# Mutating a nanobody against a UPF0102 protein

A tryptophan in the C-terminal loop stands out in this site on UPF0102 protein SAMN05421820_110175. The site also includes a helix that mixes charged and nonpolar side chains, along with nearby strands and loops. Nothing here is measured in a lab: both the structures and the outcomes come from computation.

Target sequence: MALHNELGKRGEGIAREYLEDAGYRILNVNWKYARAEVDVIAEQGGKLIFVEVKTRTSIDYGHPEDFVDRKKEKQLEFASAAYIEMKNHQGEVRFDIIAIVFENKDLYKINHIEDAFWPS

Starting nanobody: EVQLVESGGGLVQPGGSLTLSCAASGFTVSSHFMAWYRQAPGKKRELVAGVNRYGYTFYMDSVKGRFTISRDNAKNSVYLQMNSLRAEDTAVYYCAALKGIDGRRLKLYWGQGTLVTVSS

This is the structural model for those sequences.
């Protein structure tokens, strides 16, 4: 419990720093509406980006980006609908995964999957 | 041309029930996130319930257990069954669809709204 929670928190921090370094503006972290939660909501050039952060260790075979399931997609869709209306957003929208794969506590890789899914 | 036409609003006593209907044209409801929003006087419009293309549903906390969103793909329609109505449910209810418009933007398309008044 504590170790997995700690990796998740570290992963979120890594993702936010990565996004800021890449020129994104962080609008919200752990944003909640009802039972839906978005790990990071960011903006770049008028584009609104909803980001799911996934953390894994190298032992957990499979790519972290492969774990966005229909349940999480539904949460992101619901959250995006709520957020777009709340902010009166008229521009582009994108749904991303940032996958953080820890080799050990001090070594990790970042894989940023832009446009990971699109509601029809 | 996308059109959403709501019906079923009216005056109802506290504890009563209403069913709202939304007939859609110009797109297929089964392929999109469909939602009901409401706007009470002097308040911001808020997302009340949604259903995505996979059939997963979402509800704001204050209506969960009382409201049920559903759809009929053959009639290209969406419904909101409202039970145990309360005075705070008084609002104009809007059917909405979240649709992509150019592979980059998401837009909420709106019906014209149907008034629900809960009053003793």
């Amino acid at each position: 419990m504590a170790l997995h929670n700690e990796l998740g928190k570290r992963g979120e921090g890594i993702a936010r720093e990565y996004l800021e370094d890449a020129g994104y503006r962080i609008l919200n972290v752990n944003w909640k509406y009802a039972r839906a939660e978005v790990d990071v909501i960011a903006e770049q050039g008028g584009k609104l980006i909803f980001v799911e952060v996934k953390t894994r260790t190298s032992i957990d075979y499979g790519h972290p980006e492969d774990f966005v399931d229909r349940k999480k997609e539904k949460q992101l869709e619901f959250a995006s609908a709520a957020y777009i209306e709340m902010k009166n957003h008229q521009g582009e929208v994108r749904f991303d995964i940032i996958a953080i794969v820890f080799e050990n506590k001090d070594l990790y890789k970042i894989n940023h999957i832009e446009d990971a899914f699109w509601p029809s | 041309e996308v059109q959403l036409v709501e019906s079923g609003g009216g005056l109802v006593q506290p504890g009563g029930s209403l069913t709202l209907s939304c007939a859609a044209s110009g797109f297929t409801v089964s392929s999109h996130f469909m939602a009901w929003y409401r706007q009470a006087p002097g308040k911001k419009r808020e997302l009340v319930a949604g259903v995505n293309r996979y059939g997963y549903t979402f509800y704001m906390d204050s209506v969960k257990g009382r409201f049920t969103i559903s759809r009929d793909n053959a009639k290209n329609s969406v419904y909101l069954q409202m039970n145990s109505l309360r005075a705070e449910d008084t609002a104009v209810y809007y059917c909405a669809a979240l649709k992509g418009i150019d592979g980059r933007r998401l837009k909420l398309y709106w019906g014209q709204g149907t008034l629900v008044t809960v009053s003793s």

Numbering runs sequentially along each chain and follows no antibody scheme. In the starting model, CDR1, CDR2 and several framework residues cover the target helix, while CDR3 reaches target V93 and the tryptophan, W118. Each trial mutates the reference, meaning the best binder so far.

## Trial 1: positions 53, 98 and 106

The mutations are R to H at position 53, L to Y at position 98 and L to Q at position 106. Predicted affinity decreases sharply. In the reference, CDR2 residue R53 forms a salt bridge with target E77. In CDR3, L98 rests on target A81, and L106 sits among target I84, V93, F95, W118 and P119. The variant cannot be placed reliably, and no single mutation can be blamed.

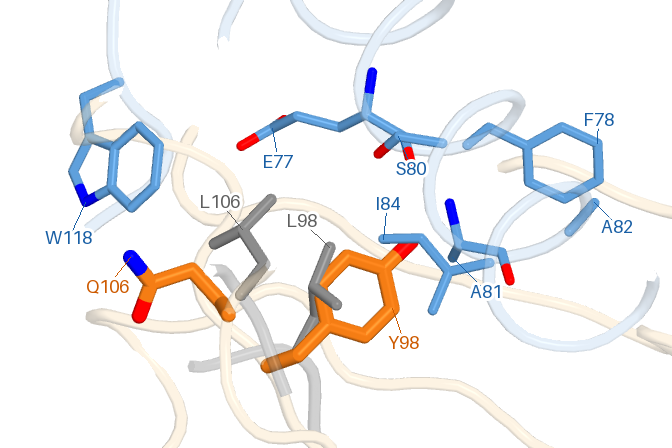
L to Q at position 106 and L to Y at position 98 are overlaid on the earlier pose, with old side chains gray, new ones orange and target residues, including A81, I84 and W118, blue. Throughout, dashed lines are the polar contacts of just the one model drawn; the discussion ignores those that don't recur across predictions.

## Trial 2: position 98

With L to W at position 98 alone, predicted affinity decreases steeply. The leucine's contact with target A81 gives way to an uncertain binding mode. The much larger indole may lack room while the rest of CDR3 stays as it is.

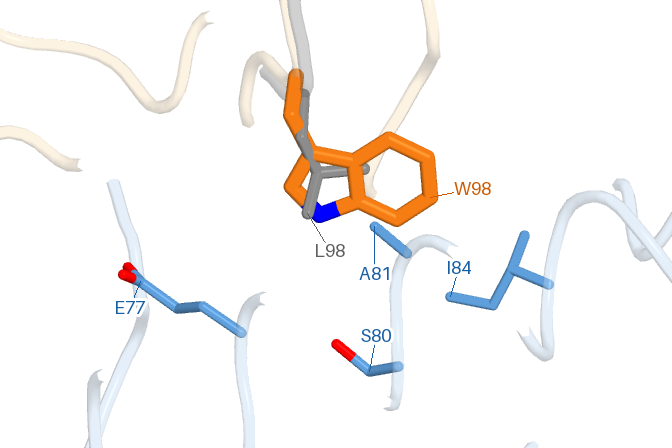
L to W at position 98 is shown beside target E77, S80, A81 and I84.

## Trial 3: position 104

Changing R to K at position 104 in CDR3 leaves predicted affinity about the same, and the reference stays. Like arginine, lysine lies against target E92 and makes a backbone hydrogen bond with target V93. Keeping both the charge and this main-chain pairing probably explains the tolerance.

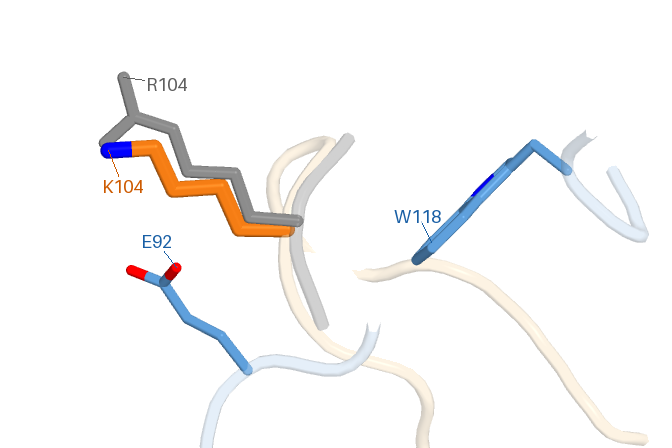
R to K at position 104 appears with target E92 and W118.

## Trial 4: position 106

Mutating L to G at position 106 brings a large decrease in predicted affinity. Glycine has no side chain to offer the nonpolar patch around target I84, F95 and W118, and no dependable complex emerges. The starting CDR3 seems to rely on this leucine as an anchor.

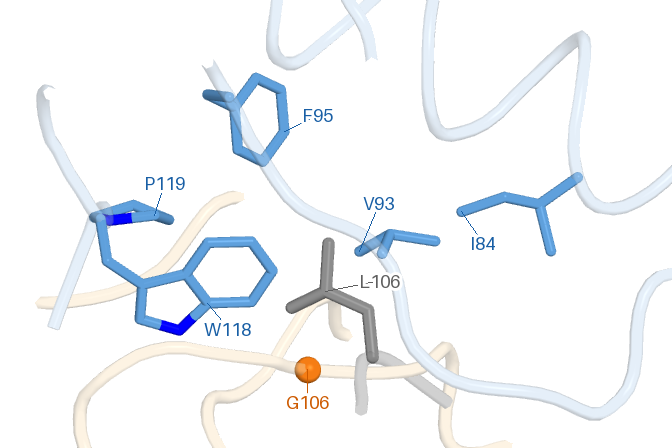
L to G at position 106 is drawn among target I84, V93, F95, W118 and P119.

## Trial 5: position 106

For L to P at position 106, predicted affinity decreases. Proline still touches target V93 and W118 but no longer reaches I84, F95 or P119. Binder R104 also loses its backbone bond to target V93, although binder R105 gains a salt bridge with target E92. Partial coverage of the patch may be why proline costs less than glycine.

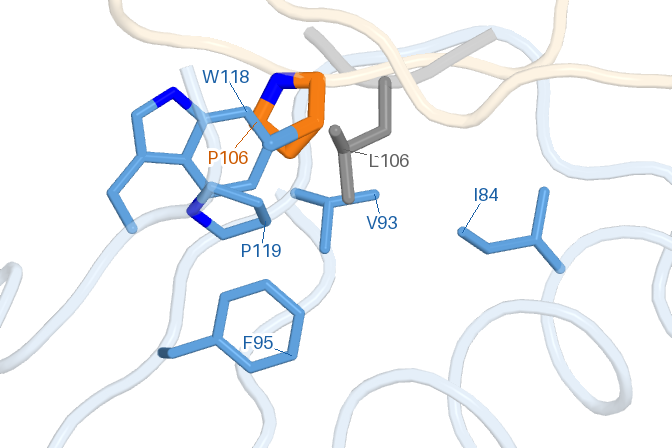
Target I84, V93, F95, W118 and P119 surround L to P at position 106.

## Trial 6: position 56

The mutation is Y to D at position 56 in CDR2. Predicted affinity increases, and this variant becomes the reference. Aspartate lies against target K74, as tyrosine does, while binder N52 loses its hydrogen bond to target E77. These contacts do not explain the gain, but a negative charge plausibly suits the basic end of the target helix, around R70 and K74.

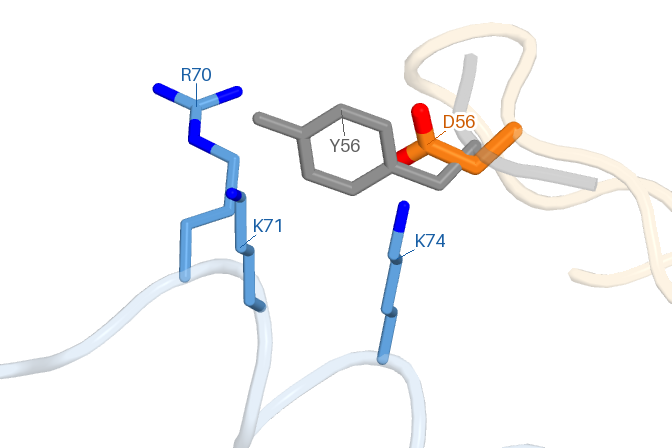
Y to D at position 56 is shown near target R70, K71 and K74.

## Trial 7: positions 58, 100 and 102

This trial combines F to D at position 58, G to P at position 100 and D to R at position 102. Predicted affinity increases, so all three carry forward.

In CDR2, D58 keeps the phenylalanine's contact with target F78, touches target K74 and forms a salt bridge with target R35. In CDR3, P100 settles against target W118 and S120, whereas glycine only grazes W118. Neither residue at binder position 102 holds a steady contact here. Better charge matching and added packing may both help, but their shares are unresolved.

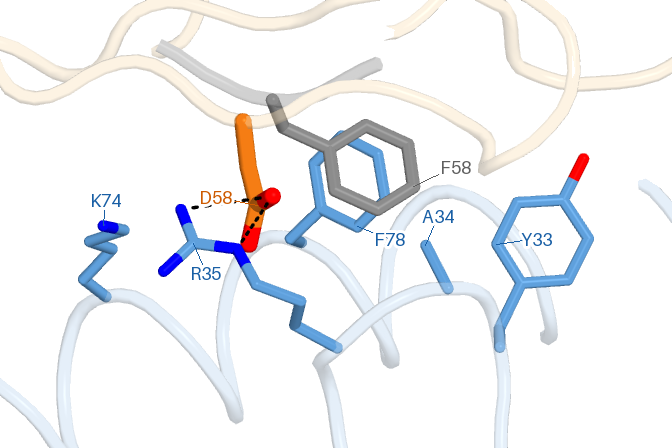
F to D at position 58 appears with target Y33, R35, K74 and F78.

## Trial 8: positions 54, 98, 104 and 106

The mutations are Y to R at position 54, L to W at position 98, R to G at position 104 and L to A at position 106. Together they increase predicted affinity and give the new reference.

In CDR2, R54 stays against target R70 despite their like charges, and adds a salt bridge to target E73 and a hydrogen bond to the backbone of target P119. In CDR3, G104 gives up the backbone pairing with target V93 and a salt bridge to target D115. Binder A106 retains only I84 from the target's nonpolar patch but gains a backbone bond with target G91. Binder W98 also meets target I84, where L98 meets A81, and binder P100 gains a backbone hydrogen bond to target W118.

Tryptophan at position 98 and smaller residues at position 106 are harmful as single changes to the starting design. Their acceptance here suggests a rearranged CDR3, perhaps with alanine making room for the indole.

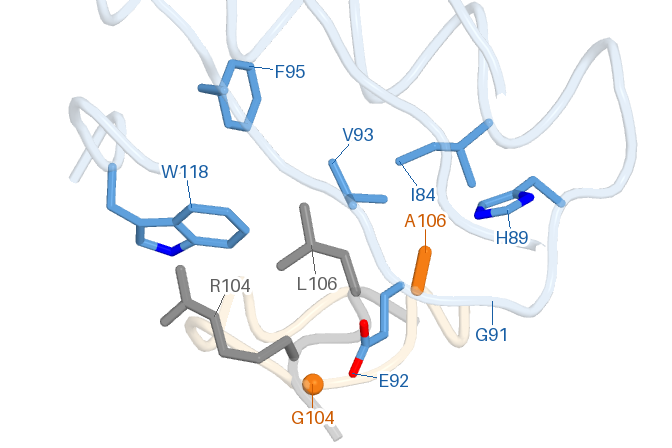
L to A at position 106 and R to G at position 104 are drawn with target I84, G91, E92, V93 and W118.

## Trial 9: positions 53, 98 and 104

After R to Q at position 53, W to S at position 98 and G to K at position 104, predicted affinity decreases greatly. Binder Q53 loses arginine's hydrogen bond to the backbone of target S120. Binder S98 trades packing against target I84 for a hydrogen bond to target E85, while K104, like glycine, only brushes the target. The first two changes look the likelier causes, though neither is isolated.

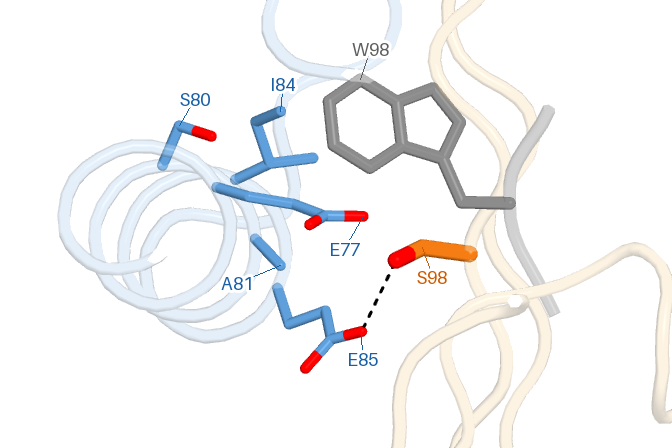
W to S at position 98 is shown with target A81, I84 and E85.

## Trial 10: positions 99, 105 and 108

Here K to Y at position 99 joins R to G at position 105 and L to I at position 108, all in CDR3. The result is a large decrease in predicted affinity. Binder G105 loses arginine's packing against target G91, I108 keeps the contacts with target I84 and E85, and position 99 has no stable partner before or after. The contacts do not single out a cause.

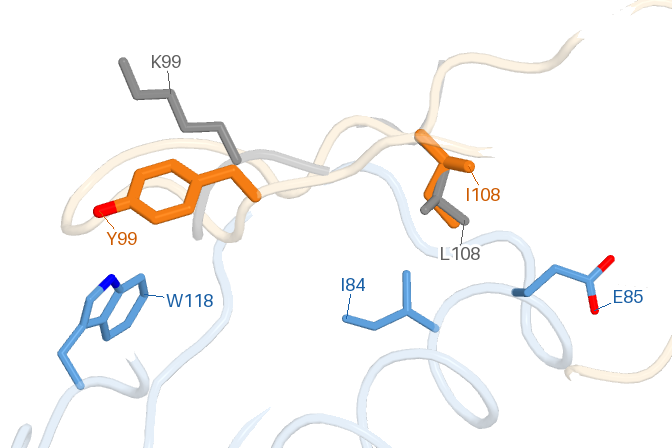
L to I at position 108 and K to Y at position 99 appear with target I84, E85 and W118.

## Trial 11: position 54

Reverting R to Y at position 54 strongly decreases predicted affinity. Tyrosine still leans on target R70, but the salt bridge to target E73 and the contacts with target P119 and S120 disappear. This single change supports a role for arginine in the reference, probably in linking the target's helix and tail.

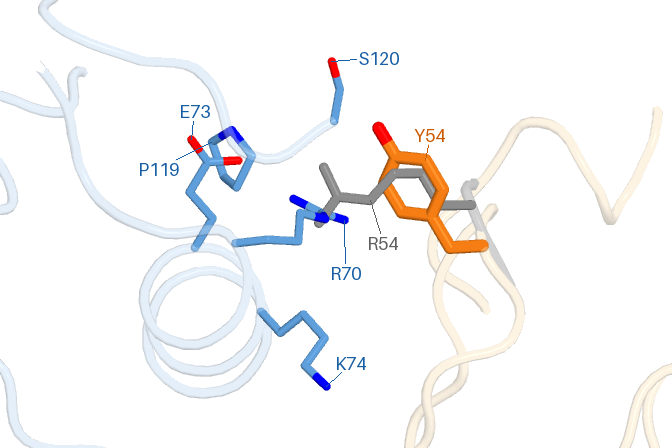
R to Y at position 54 is drawn beside target R70, E73, P119 and S120.

## Trial 12: positions 33, 52 and 108

The variant carries F to P at position 33, N to G at position 52 and L to I at position 108. Its predicted affinity decreases sharply. In the reference, CDR1 residue F33 covers target E77, F78 and A81, CDR2 residue N52 hydrogen-bonds to target E77, and binder L108 lies against target I84 and E85. The variant has no reliable placement, possibly because its hold on the helix is disturbed.

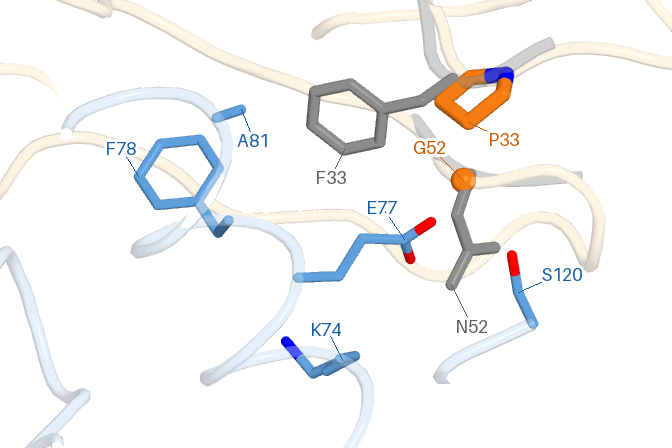
F to P at position 33 and N to G at position 52 are overlaid on the earlier pose near target E77, F78, A81 and S120.

## Trial 13: positions 50, 100, 102 and 106

With G to I at position 50, P to I at position 100, R to I at position 102 and A to T at position 106, predicted affinity decreases by a wide margin. In the reference, binder P100 and R102 both lie against target W118, R102 pairs with target D115, and A106 bonds to the backbone of target G91. CDR2 residue G50 skims target F78, so isoleucine might crowd it. The variant's geometry is too uncertain to separate these effects.

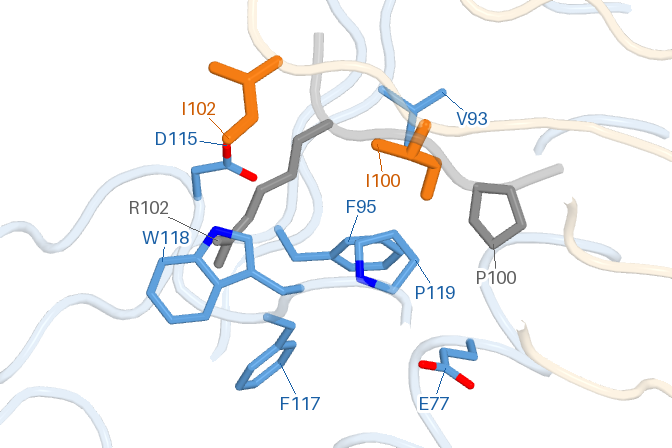
R to I at position 102 and P to I at position 100 are shown with target D115, W118 and P119.

## Trial 14: position 33

On its own, F to P at position 33 greatly decreases predicted affinity. No trustworthy complex results. Proline removes the aromatic ring from target E77, F78 and A81 and may also distort the binder's backbone. This mutation could be enough to account for trial 12.

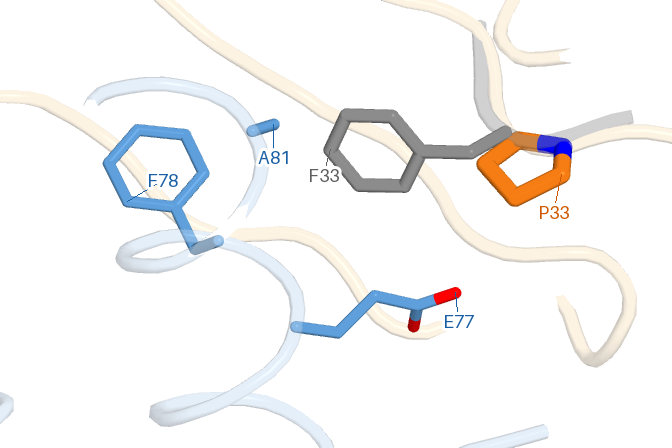
F to P at position 33 is laid onto the earlier pose beside target E77, F78 and A81.

## Trial 15: position 99

The single mutation K to Y at position 99 produces a steep decrease in predicted affinity. Neither side chain touches the target consistently, so the contacts offer no explanation. An effect on CDR3 shape is possible, and this mutation may also underlie trial 10.

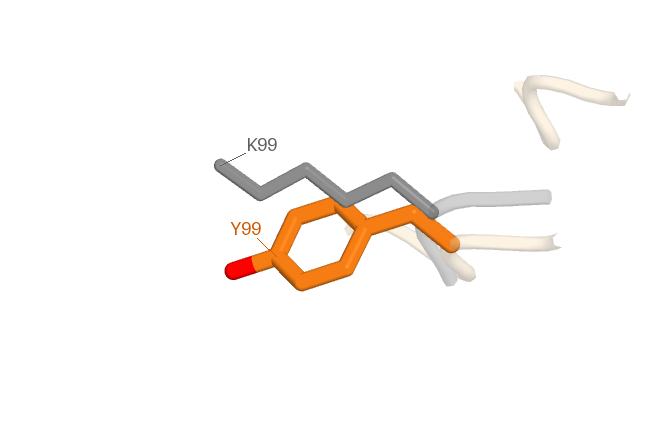
K to Y at position 99 is shown with no target residue near enough to draw.

## Trial 16: position 102

Changing R to D at position 102 restores the starting residue, and predicted affinity decreases sharply. The salt bridge to target D115 and the packing against target W118 vanish, as does binder P100's hydrogen bond to W118. Repulsion between the two aspartates may push this version of CDR3 away from the target's tail.

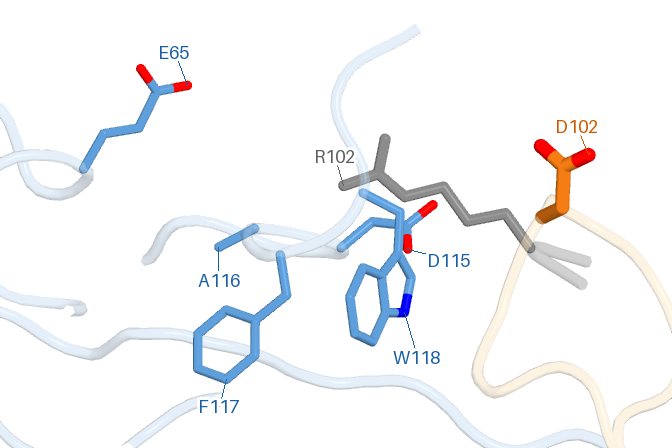
R to D at position 102 appears near target D115, F117 and W118.

## Trial 17: positions 33, 54, 58 and 103

The mutations are F to Y at position 33, R to W at position 54, D to N at position 58 and G to S at position 103. Predicted affinity decreases heavily. In the reference, binder R54 and D58 form salt bridges with target E73 and K74, respectively, and both binder charges are removed. Binder Y33 adds a hydroxyl near the target helix, while S103 replaces a glycine that hardly reaches target E92. Without a dependable structure, the cause remains open.

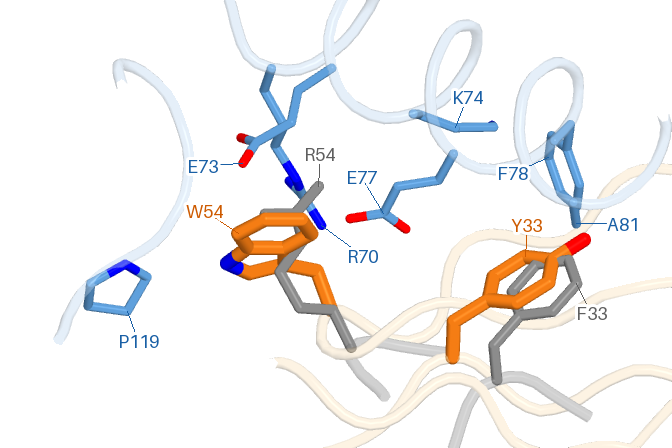
R to W at position 54 and F to Y at position 33 are drawn with target R70, E73, E77 and F78.

## The resulting design

The best design is the one from trial 8, which also carries the mutations of trials 6 and 7. Its interface is modelled with confidence, and its predicted affinity is far above that of the start.

Final sequence: EVQLVESGGGLVQPGGSLTLSCAASGFTVSSHFMAWYRQAPGKKRELVAGVNRRGDTDYMDSVKGRFTISRDNAKNSVYLQMNSLRAEDTAVYYCAAWKPIRGGRAKLYWGQGTLVTVSS

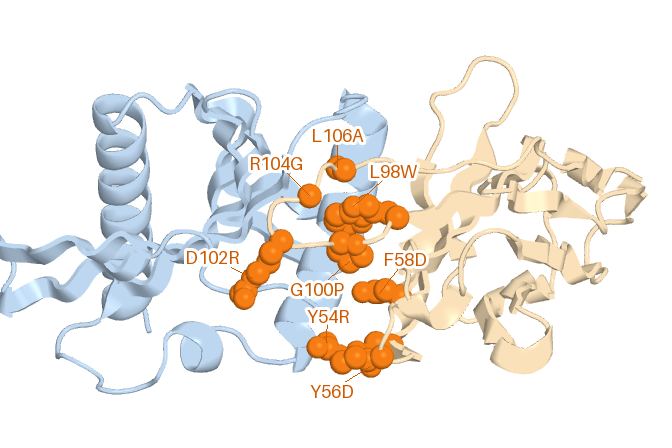
The whole final complex shows the target in pale blue and the binder in pale orange, with side chains that differ from the start as orange spheres.

## What this target wants

Along the target helix, the predictions favor a nonpolar center with matched charges on either side. Binder F33 and framework L47 cover target F78 and A81. At one end, binder R54 pairs with target E73, and binder D56 and D58 pair with target R70 and K74. At the other, framework Y37, R45 and W110 meet target E85, though the framework contacts are untested.

At the target's tail, the favored design has binder R53 against target S120, P100 against target W118, and a positive R102 beside target D115. Target I84 appears to want nonpolar cover, supplied by binder L106 in the starting loop, or by W98, A106 and L108 together in the final one.

The predictions disfavor proline at binder position 33 and, in the final background, tyrosine at 54 or 99 and aspartate at 102. They also argue against enlarging position 98 or shrinking position 106 alone in the starting loop, since the preferred size at each seems to depend on the accompanying mutations.